# Eighteen Mutants of a Nanobody: Course Notes on Reading an Interface

The target is a DUF3168 domain-containing protein from Paracoccus.

Target sequence: MAHYRSTFRAAVRGALSADPHFLGVDVLKIWPGSIDDTALPVIGVLTPQEPSQRDSQTSVTRLTLLQVALRRKGGEGIEDQLDEDSHRIEAQVLTALRSPEVAVTLEDTSIVSHSQSRAYVGTLVMSFRVQTWQPEPTLS

Starting binder, a nanobody numbered sequentially along the chain shown: EVQLVESGGGQVETGGSLRLSCQASGSLSGINTVAWFRQRPGKEREFVATISPEYGYITYGSSVKGRFTISRDNAKSTVYLQMNSLKPEDTAVYYCYARLRRYESWGQGTQVTVSS

Structure prediction before any mutation:
Amino acid sequence: MAHYRSTFRAAVRGALSADPHFLGVDVLKIWPGSIDDTALPVIGVLTPQEPSQRDSQTSVTRLTLLQVALRRKGGEGIEDQLDEDSHRIEAQVLTALRSPEVAVTLEDTSIVSHSQSRAYVGTLVMSFRVQTWQPEPTLS
Amino acid sequence: EVQLVESGGGQVETGGSLRLSCQASGSLSGINTVAWFRQRPGKEREFVATISPEYGYITYGSSVKGRFTISRDNAKSTVYLQMNSLKPEDTAVYYCYARLRRYESWGQGTQVTVSS
Repeated sequence: MAHYRSTFRAAVRGALSADPHFLGVDVLKIWPGSIDDTALPVIGVLTPQEPSQRDSQTSVTRLTLLQVALRRKGGEGIEDQLDEDSHRIEAQVLTALRSPEVAVTLEDTSIVSHSQSRAYVGTLVMSFRVQTWQPEPTLS
Repeated sequence: EVQLVESGGGQVETGGSLRLSCQASGSLSGINTVAWFRQRPGKEREFVATISPEYGYITYGSSVKGRFTISRDNAKSTVYLQMNSLKPEDTAVYYCYARLRRYESWGQGTQVTVSS
């Protein structure tokens, strides 16, 4: 049985992998610290942070940060392309994760572009808040 | 590198059905995406359907939604395209596409002809 955060990441990776907008994009399971330009474009899905607060003796409110990172090469239109990417990512994440028991909101979109080697390289990071209520884990 | 072999093409009357198969040379579990594209006479390749074999997520092109169904059989390393309610506009060469990490592969194509 997969941990709930693993389920979030898998759902988003699956939705993005099946989106024709991203067919030429490698959906990574691990976001490496350094990505060679020849490996672009790439998308990663991460859950790097999760504030938590106990809401009963047996239940915990989990405020999972889910981040989708995309990095691609392009020309002068790179920021417009990343805007289109961000629209698709938002729609896919909200559709894949929202349910009566899972609240999802987009909290931040970060776009940075600059010259690297012989092209513009753009990095898009979208940060979603995924709120759930989980049973407090036990060892039995 | 993934090798793809399509089969199941042929000739059918309007309203008929066909099932295309795309067999991969290895396990589907390592493949990010399998897709079907088609190329109609005189036109560019167009998207038909995708499946993420590991996760089971599916997307259809608007012109085929409701009529075509993509599915997989992981034991046979095969992805299927069930085509129902076929129209003459569906006449095309159908190509299987797979992506394994950064590597893309295309099949040779299989002809589908829908007669009026």

Every structure and every binding outcome below is computed from modelled complexes of target and binder; none of it is measured.

## 1. Tyr55 to Phe

Flagging Tyr55 to Phe: probably far looser than the incumbent, which here is the starting binder. Residue 55 sits in CDR2, where the incumbent's tyrosine lies against the target's Ala10, Arg13 and Gly14. The substitution removes only a hydroxyl and keeps the ring, yet the mutant has no reliably modelled pose. The tyrosine's listed contacts are all packing, so they do not explain so large a drop. The incumbent stays.

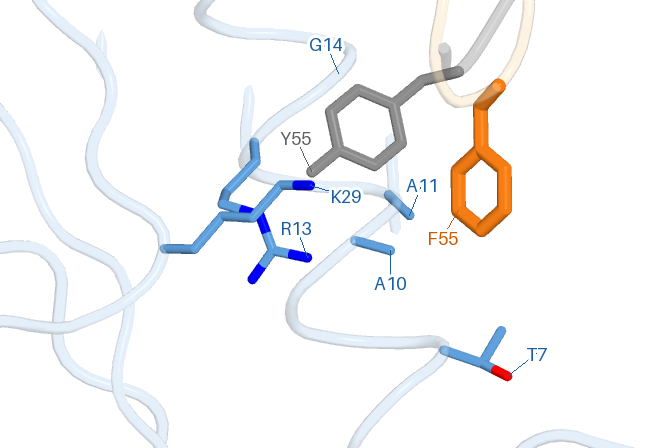
Tyr55 to Phe, with the old side chain in gray, the new one in orange and the target's Thr7, Ala10, Ala11, Arg13, Gly14 and Lys29 in blue. Dashes in these pictures mark polar contacts in a single prediction; the text goes by what most predictions agree on, which may be fewer bonds.

## 2. Asn32 to Ser, Thr33 to Val, Tyr55 to Phe and Arg101 to Gly

If this binder is edited by these four substitutions together, it is predicted to bind the target far less strongly. In the incumbent, CDR1 Thr33 hydrogen-bonds to the backbone of the target's Ser17 and packs against Leu23. Asn32 and CDR3 Arg101 make only light contact, the latter with Asp26. The mutant's pose is too uncertain to read. Tyr55 to Phe gives a large predicted loss by itself on this background, so the other three cannot be judged here. The incumbent stays.

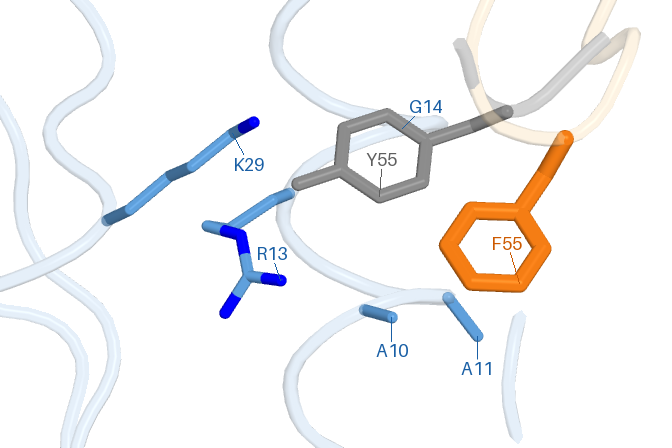
Tyr55 to Phe in the four-substitution mutant, with the target's Ala10, Ala11, Arg13, Gly14 and Lys29.

## 3. Tyr57 to Ala

For the Tyr57 to Ala mutant, the modelled interface with the target binds better. Residue 57 is in CDR2, and its tyrosine packs against the target's Ala11, Gly14 and Ala15, on a helix. The alanine keeps only the contact with Gly14. Fewer contacts and a better prediction suggest, as an inference, that the large ring is more bulk than this spot needs. Ala57 is carried forward in the new incumbent.

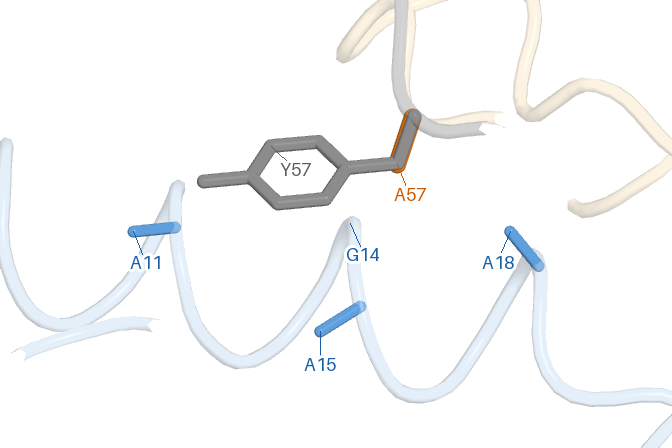
Tyr57 to Ala, with the target's Ala11, Gly14, Ala15 and Ala18.

## 4. Tyr55 to Phe, now beside Ala57

Following Tyr55 to Phe, predicted binding to the target is greatly reduced. This is the first substitution again, tested on the improved background. Tyr55 still packs against the target's Ala10, Arg13 and Gly14 in the incumbent, and the phenylalanine mutant again lacks a trustworthy pose. Making room at position 57 does not rescue the change. The hydroxyl seems to matter in this context, though the contacts do not show how. The incumbent stays.

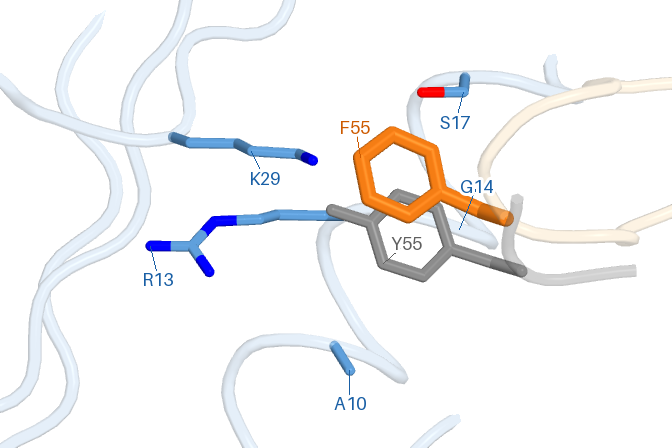
Tyr55 to Phe on the Ala57 background, with the target's Ala10, Arg13, Gly14, Ser17 and Lys29.

## 5. Ser52 to Arg

For Ser52 to Arg, the model expects binding to fall a long way. Ser52 is a small CDR2 residue that lightly touches the target's Gly14 and Ser17. Arginine is much longer and carries a positive charge, and no dependable pose emerges for it. A likely reason is size: a side chain that sits close to the target without filling much space is replaced by one that needs far more. The incumbent stays.

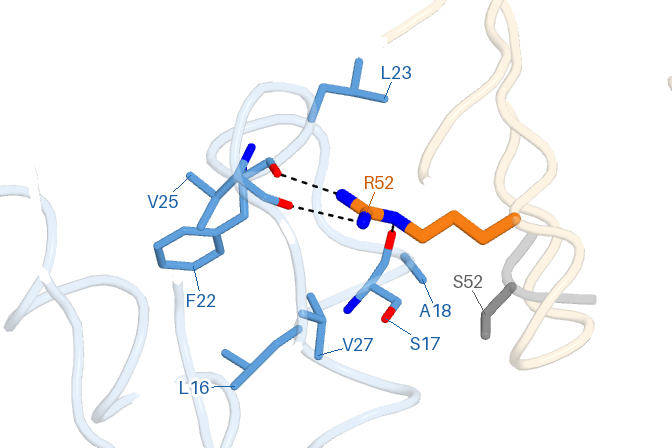
Ser52 to Arg, with the target's Leu16, Ser17, Ala18, Phe22, Leu23, Val25 and Val27.

## 6. Thr33 to Val, Glu54 to Asp, Tyr55 to Phe and Ala57 to Tyr

Flagging this set of four: probably far looser than the incumbent. It restores the tyrosine at position 57, shortens the acid at 54 and strips hydroxyls from 33 and 55. In the incumbent, CDR2 Glu54 forms a salt bridge with the target's Lys29, and Thr33 hydrogen-bonds to the backbone of Ser17. The mutant's contacts cannot be read with confidence. Tyr55 to Phe is costly alone in the predictions with either residue at 57, so the shares of the other three stay unknown. The incumbent stays.

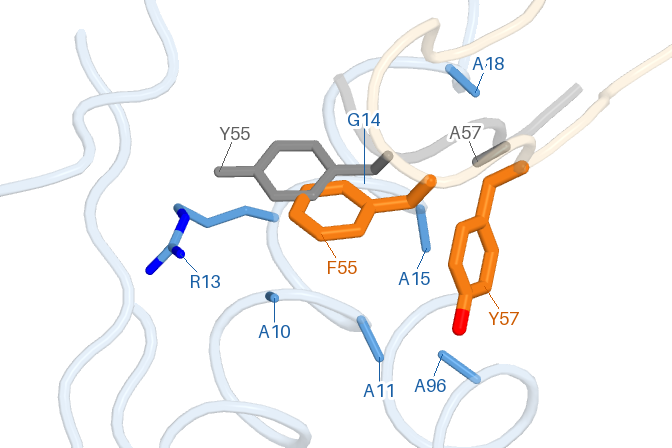
Tyr55 to Phe and Ala57 to Tyr, with the target's Ala10, Ala11, Arg13, Gly14, Ala15, Ala18 and Ala96.

## 7. Tyr55 to Thr, Ile58 to Arg, Tyr97 to Phe and Arg101 to His

If this binder is edited by these four substitutions, it is expected to bind the target far less strongly. Two CDR2 and two CDR3 positions change. The incumbent's Tyr97 hydrogen-bonds to the backbone of the target's Leu23 and packs against that residue, while Ile58 only grazes Ala18. The set removes the aromatic ring at 55, puts a charge at 58 and takes the hydroxyl from 97. Any of these could hurt, and nothing here separates them. The incumbent stays.

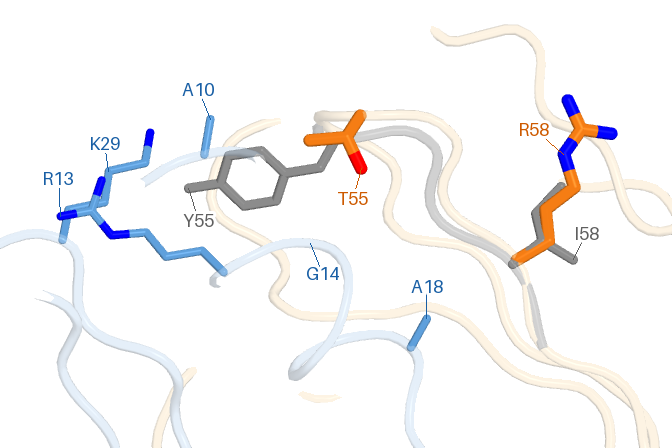
Tyr55 to Thr and Ile58 to Arg, with the mutant laid onto the earlier design's pose and the target's Ala10, Arg13, Gly14, Ala18 and Lys29 shown.

## 8. Thr33 to Val, Glu54 to Asp, Tyr55 to Phe and Arg101 to Gly

For this four-substitution mutant, the interface with the target is predicted to bind much worse. Thr33, Glu54 and Tyr55 face the target's Ser17 and Leu23, Lys29, and the Arg13 region respectively; Arg101 lies near Asp26. No firm pose is available for the mutant. Tyr55 to Phe alone produces a drop of this class on the same background, so the set says little about its other members. The incumbent stays.

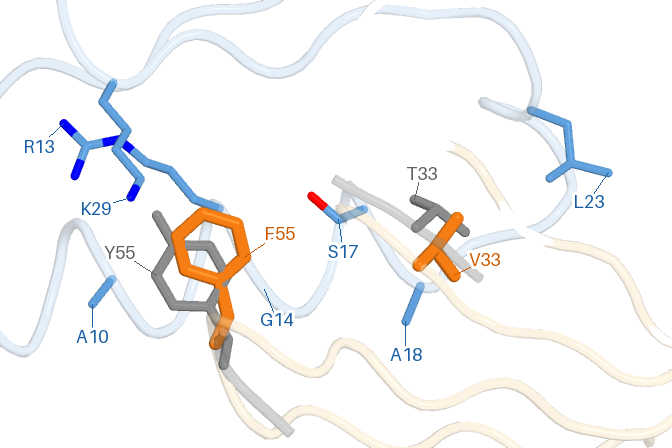
Tyr55 to Phe and Thr33 to Val, with the target's Ala10, Arg13, Gly14, Ser17, Ala18, Leu23 and Lys29.

## 9. Thr33 to Val

Following Thr33 to Val, binding to the target is predicted to be reduced, though less drastically than in the failures so far. This isolates the CDR1 change. Valine keeps the packing against the target's Leu23 but cannot make threonine's hydrogen bond to the backbone of Ser17. The neighboring Asn32 also loses its hydrogen bond to the backbone of Val27. Lost polar contacts are the likely reason. The incumbent stays, with Thr33.

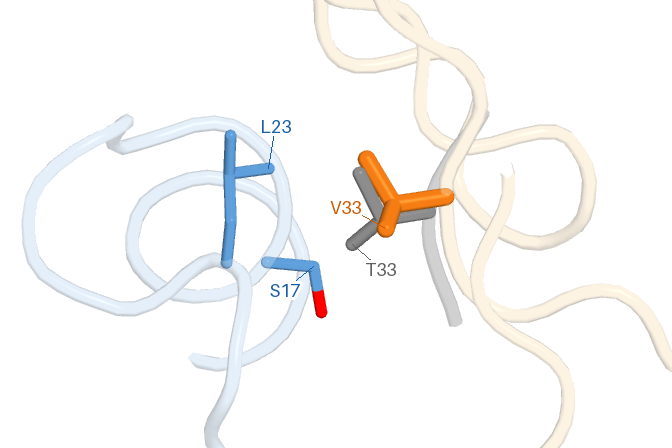
Thr33 to Val, with the target's Ser17 and Leu23.

## 10. Asn32 to Ser, Thr33 to Val, Tyr55 to Phe and Arg101 to Lys

For this set, the model expects binding to fall sharply. Asn32 and Thr33 supply hydrogen bonds to the backbones of the target's Val27 and Ser17. Lysine at 101 at least preserves the positive charge near Asp26. The modelled pose is again too doubtful to interpret. On this background, Thr33 to Val is predicted to be harmful alone and Tyr55 to Phe far more so; the effects of Ser32 and Lys101 remain unresolved. The incumbent stays.

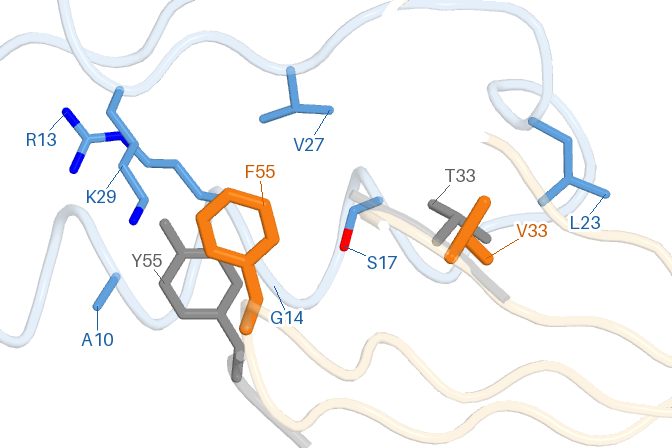
Tyr55 to Phe and Thr33 to Val, with the target's Ala10, Arg13, Gly14, Ser17, Leu23, Val27 and Lys29.

## 11. Asn32 to His

Flagging Asn32 to His: probably looser than the incumbent. In CDR1, Asn32 hydrogen-bonds to the backbone of the target's Val27. Histidine, a larger ring, packs against Val27 instead and makes no such bond. The plausible reading is that the added packing does not repay the lost hydrogen bond. The incumbent stays, with Asn32.

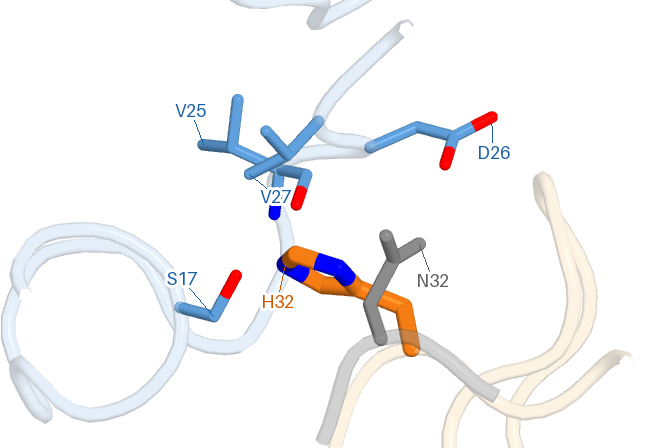
Asn32 to His, with the target's Ser17, Val25, Asp26 and Val27.

## 12. Asn32 to Ser, Tyr55 to Phe, Leu100 to Val and Arg102 to Leu

If this binder is edited by these four substitutions, it is predicted to bind the target far less strongly. In CDR3, Arg102 hydrogen-bonds to the target's Thr38, which leucine cannot do, while Leu100 has no steady contact with the target. The mutant yields no pose worth interpreting. Tyr55 to Phe is again present and is enough for a large predicted loss on this background, so the CDR3 changes get no verdict. The incumbent stays.

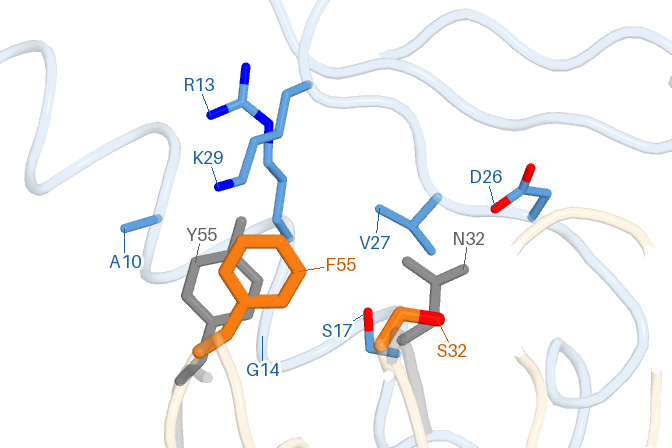
Tyr55 to Phe and Asn32 to Ser, with the target's Ala10, Arg13, Gly14, Ser17, Asp26, Val27 and Lys29.

## 13. Pro53 to Leu, Tyr55 to Phe, Arg102 to Thr and Tyr103 to Val

For this four-substitution mutant, the modelled interface with the target binds better. Phe55 now packs against the target's Arg13, Gly14, Ser17, Val27 and Lys29, a wider footprint than Tyr55 had, and Ser52 gains a hydrogen bond to Ser17.

There are costs. Arg102's hydrogen bond to Thr38 goes, as do those of Asn32 and Thr33 to the target's backbone, and Glu54 comes close to Asp26, a like charge. Residues 53 and 103 have no steady target contact before or after. Broader packing by Phe55 may outweigh the losses, but the four changes arrive together and cannot be ranked. All four are carried forward.

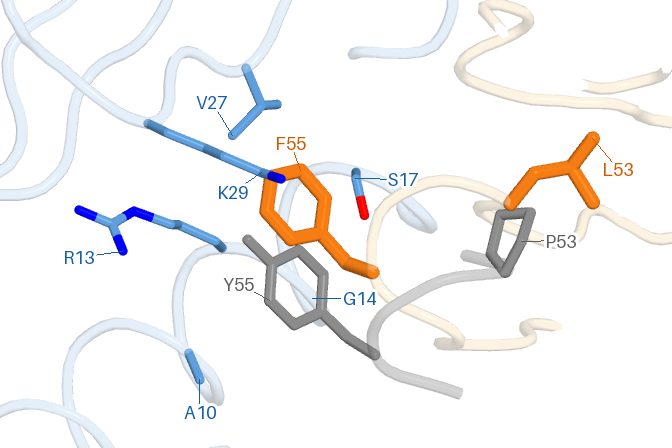
Tyr55 to Phe and Pro53 to Leu, with the target's Ala10, Arg13, Gly14, Ser17, Val27 and Lys29.

## 14. Ile58 to Ala

Following Ile58 to Ala, predicted binding to the target is greatly reduced. Ile58, in CDR2, only brushes the target's Ala18, and the alanine mutant has no well-supported pose. So slight a contact does not account for so large a loss. Perhaps the bulky hydrophobic side chain matters more within the binder than at the target's surface. The incumbent stays.

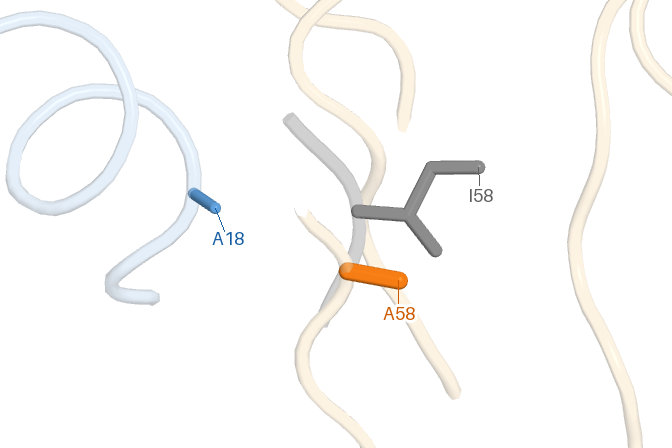
Ile58 to Ala, with the target's Ala18.

## 15. Glu54 to Asp

For Glu54 to Asp, the model expects binding to hold. Glu54 packs against the target's Lys29 but also lies near Asp26, which shares its negative charge. The shorter aspartate keeps the Lys29 contact and is no longer listed near Asp26. Both residues are acids, which probably explains why little changes. With no clear gain, the incumbent stays and keeps Glu54.

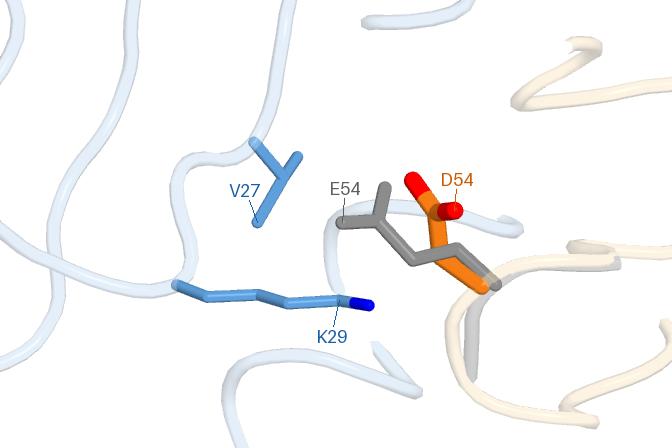
Glu54 to Asp, with the target's Val27 and Lys29.

## 16. Thr33 to Val, now beside Phe55

Flagging Thr33 to Val: probably tighter than the incumbent. The same substitution was predicted to weaken binding earlier, but the background has changed. Thr33 no longer hydrogen-bonds to Ser17's backbone and only skims the target's Ser17 and Leu23, so there is no such bond left to lose. Valine packs against Leu23, as Arg99 now does too, and Thr102 packs against Ala39. A hydrophobic side chain plausibly suits this hydrophobic neighbor better. Val33 is carried forward.

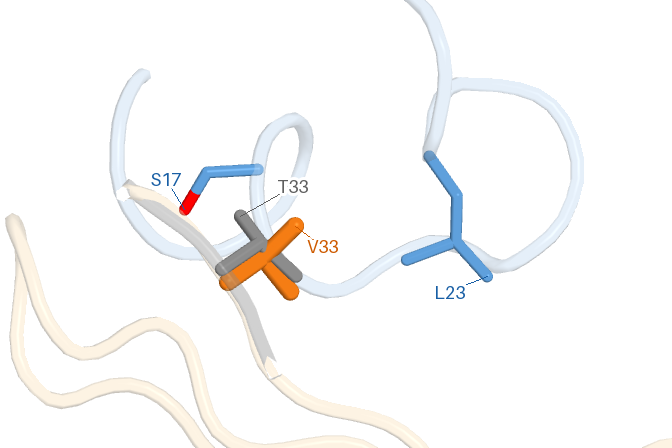
Thr33 to Val on the Phe55 background, with the target's Ser17 and Leu23.

## 17. Asn32 to Ser

If this binder is edited by Asn32 to Ser, it is predicted to bind the target less strongly. Both side chains make only slight contact with the target's Asp26, so the direct change is small. The losses appear in CDR3: Arg101 gives up its salt bridge with Asp26, and Thr102 its packing against Ala39. Those losses fit the weaker prediction, though why this substitution triggers them is not evident. The incumbent stays, with Asn32.

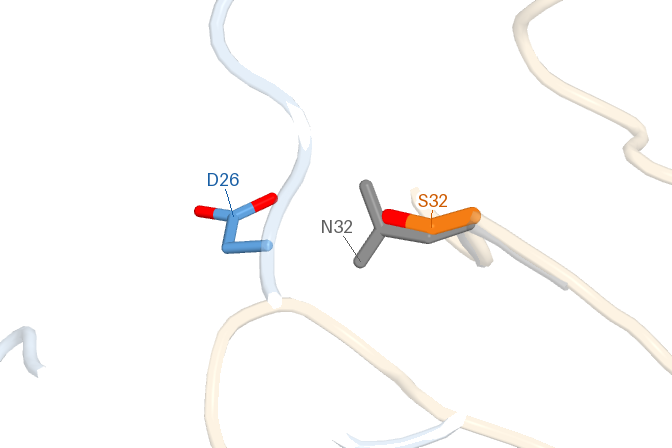
Asn32 to Ser, with the target's Asp26.

## 18. Ser29 to Asp, Glu54 to Asp, Leu100 to Val and Arg101 to Lys

For this four-substitution mutant, the interface with the target is predicted to bind no differently. Residues 29 and 100 have no steady target contact before or after. Asp54 keeps Glu54's packing against Lys29 and its closeness to Asp26. Lys101 keeps the positive charge but loses Arg101's salt bridge with Asp26. That loss carries no visible net cost, though another change in the set could be masking one. The incumbent stays.

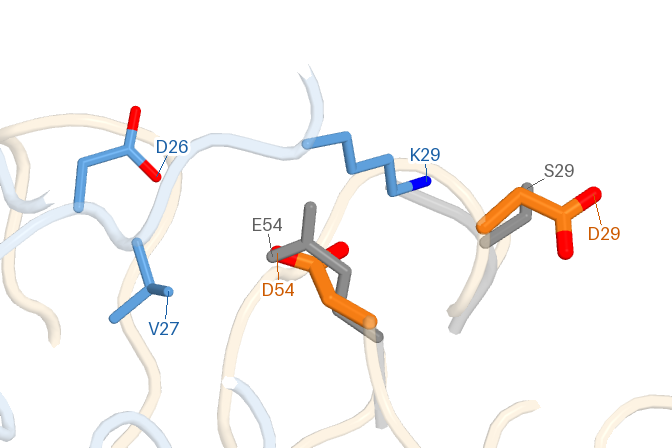
Glu54 to Asp and Ser29 to Asp, with the target's Asp26, Val27 and Lys29.

## The final design

The best design is the mutant from trial 16, carrying Val33, Leu53, Phe55, Ala57, Thr102 and Val103. It is predicted to bind far better than the starting binder, through a confidently modelled interface.

Final sequence: EVQLVESGGGQVETGGSLRLSCQASGSLSGINVVAWFRQRPGKEREFVATISLEFGAITYGSSVKGRFTISRDNAKSTVYLQMNSLKPEDTAVYYCYARLRTVESWGQGTQVTVSS

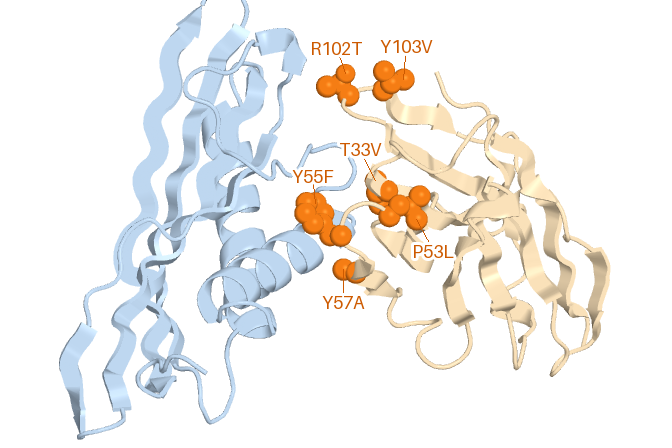
The whole final complex, with the target in pale blue, the binder in pale orange and the side chains that differ from the start as orange spheres.

## What this target wants from a binder

The target's Leu23 is the hydrophobic center. The predictions favor surrounding it with Val33, Ala35, Phe37 and Tyr97. Position 33 depends on context: threonine is preferred while it hydrogen-bonds to Ser17's backbone, valine once that bond is gone.

Along the helix, position 57 favors a small side chain, and Ser52 should not become arginine. Position 55 calls for an aromatic residue. Tyrosine suits the original setting, while phenylalanine succeeds only alongside Leu53, Thr102 and Val103. Ile58 is best kept, despite its slight contact. Thr50 and Thr59 sit against Ala18 and were never varied.

Charge matters at the edge. An acid at 54 suits Lys29, with glutamate and aspartate about equal. Arg99 and Arg101 pair with Asp26; lysine at 101 appears tolerable, but only as part of a set. Asn32 is worth keeping, since histidine and serine are each predicted to weaken binding.

Above all, avoid judging a substitution apart from its background: two here reverse their predicted effect when their surroundings change.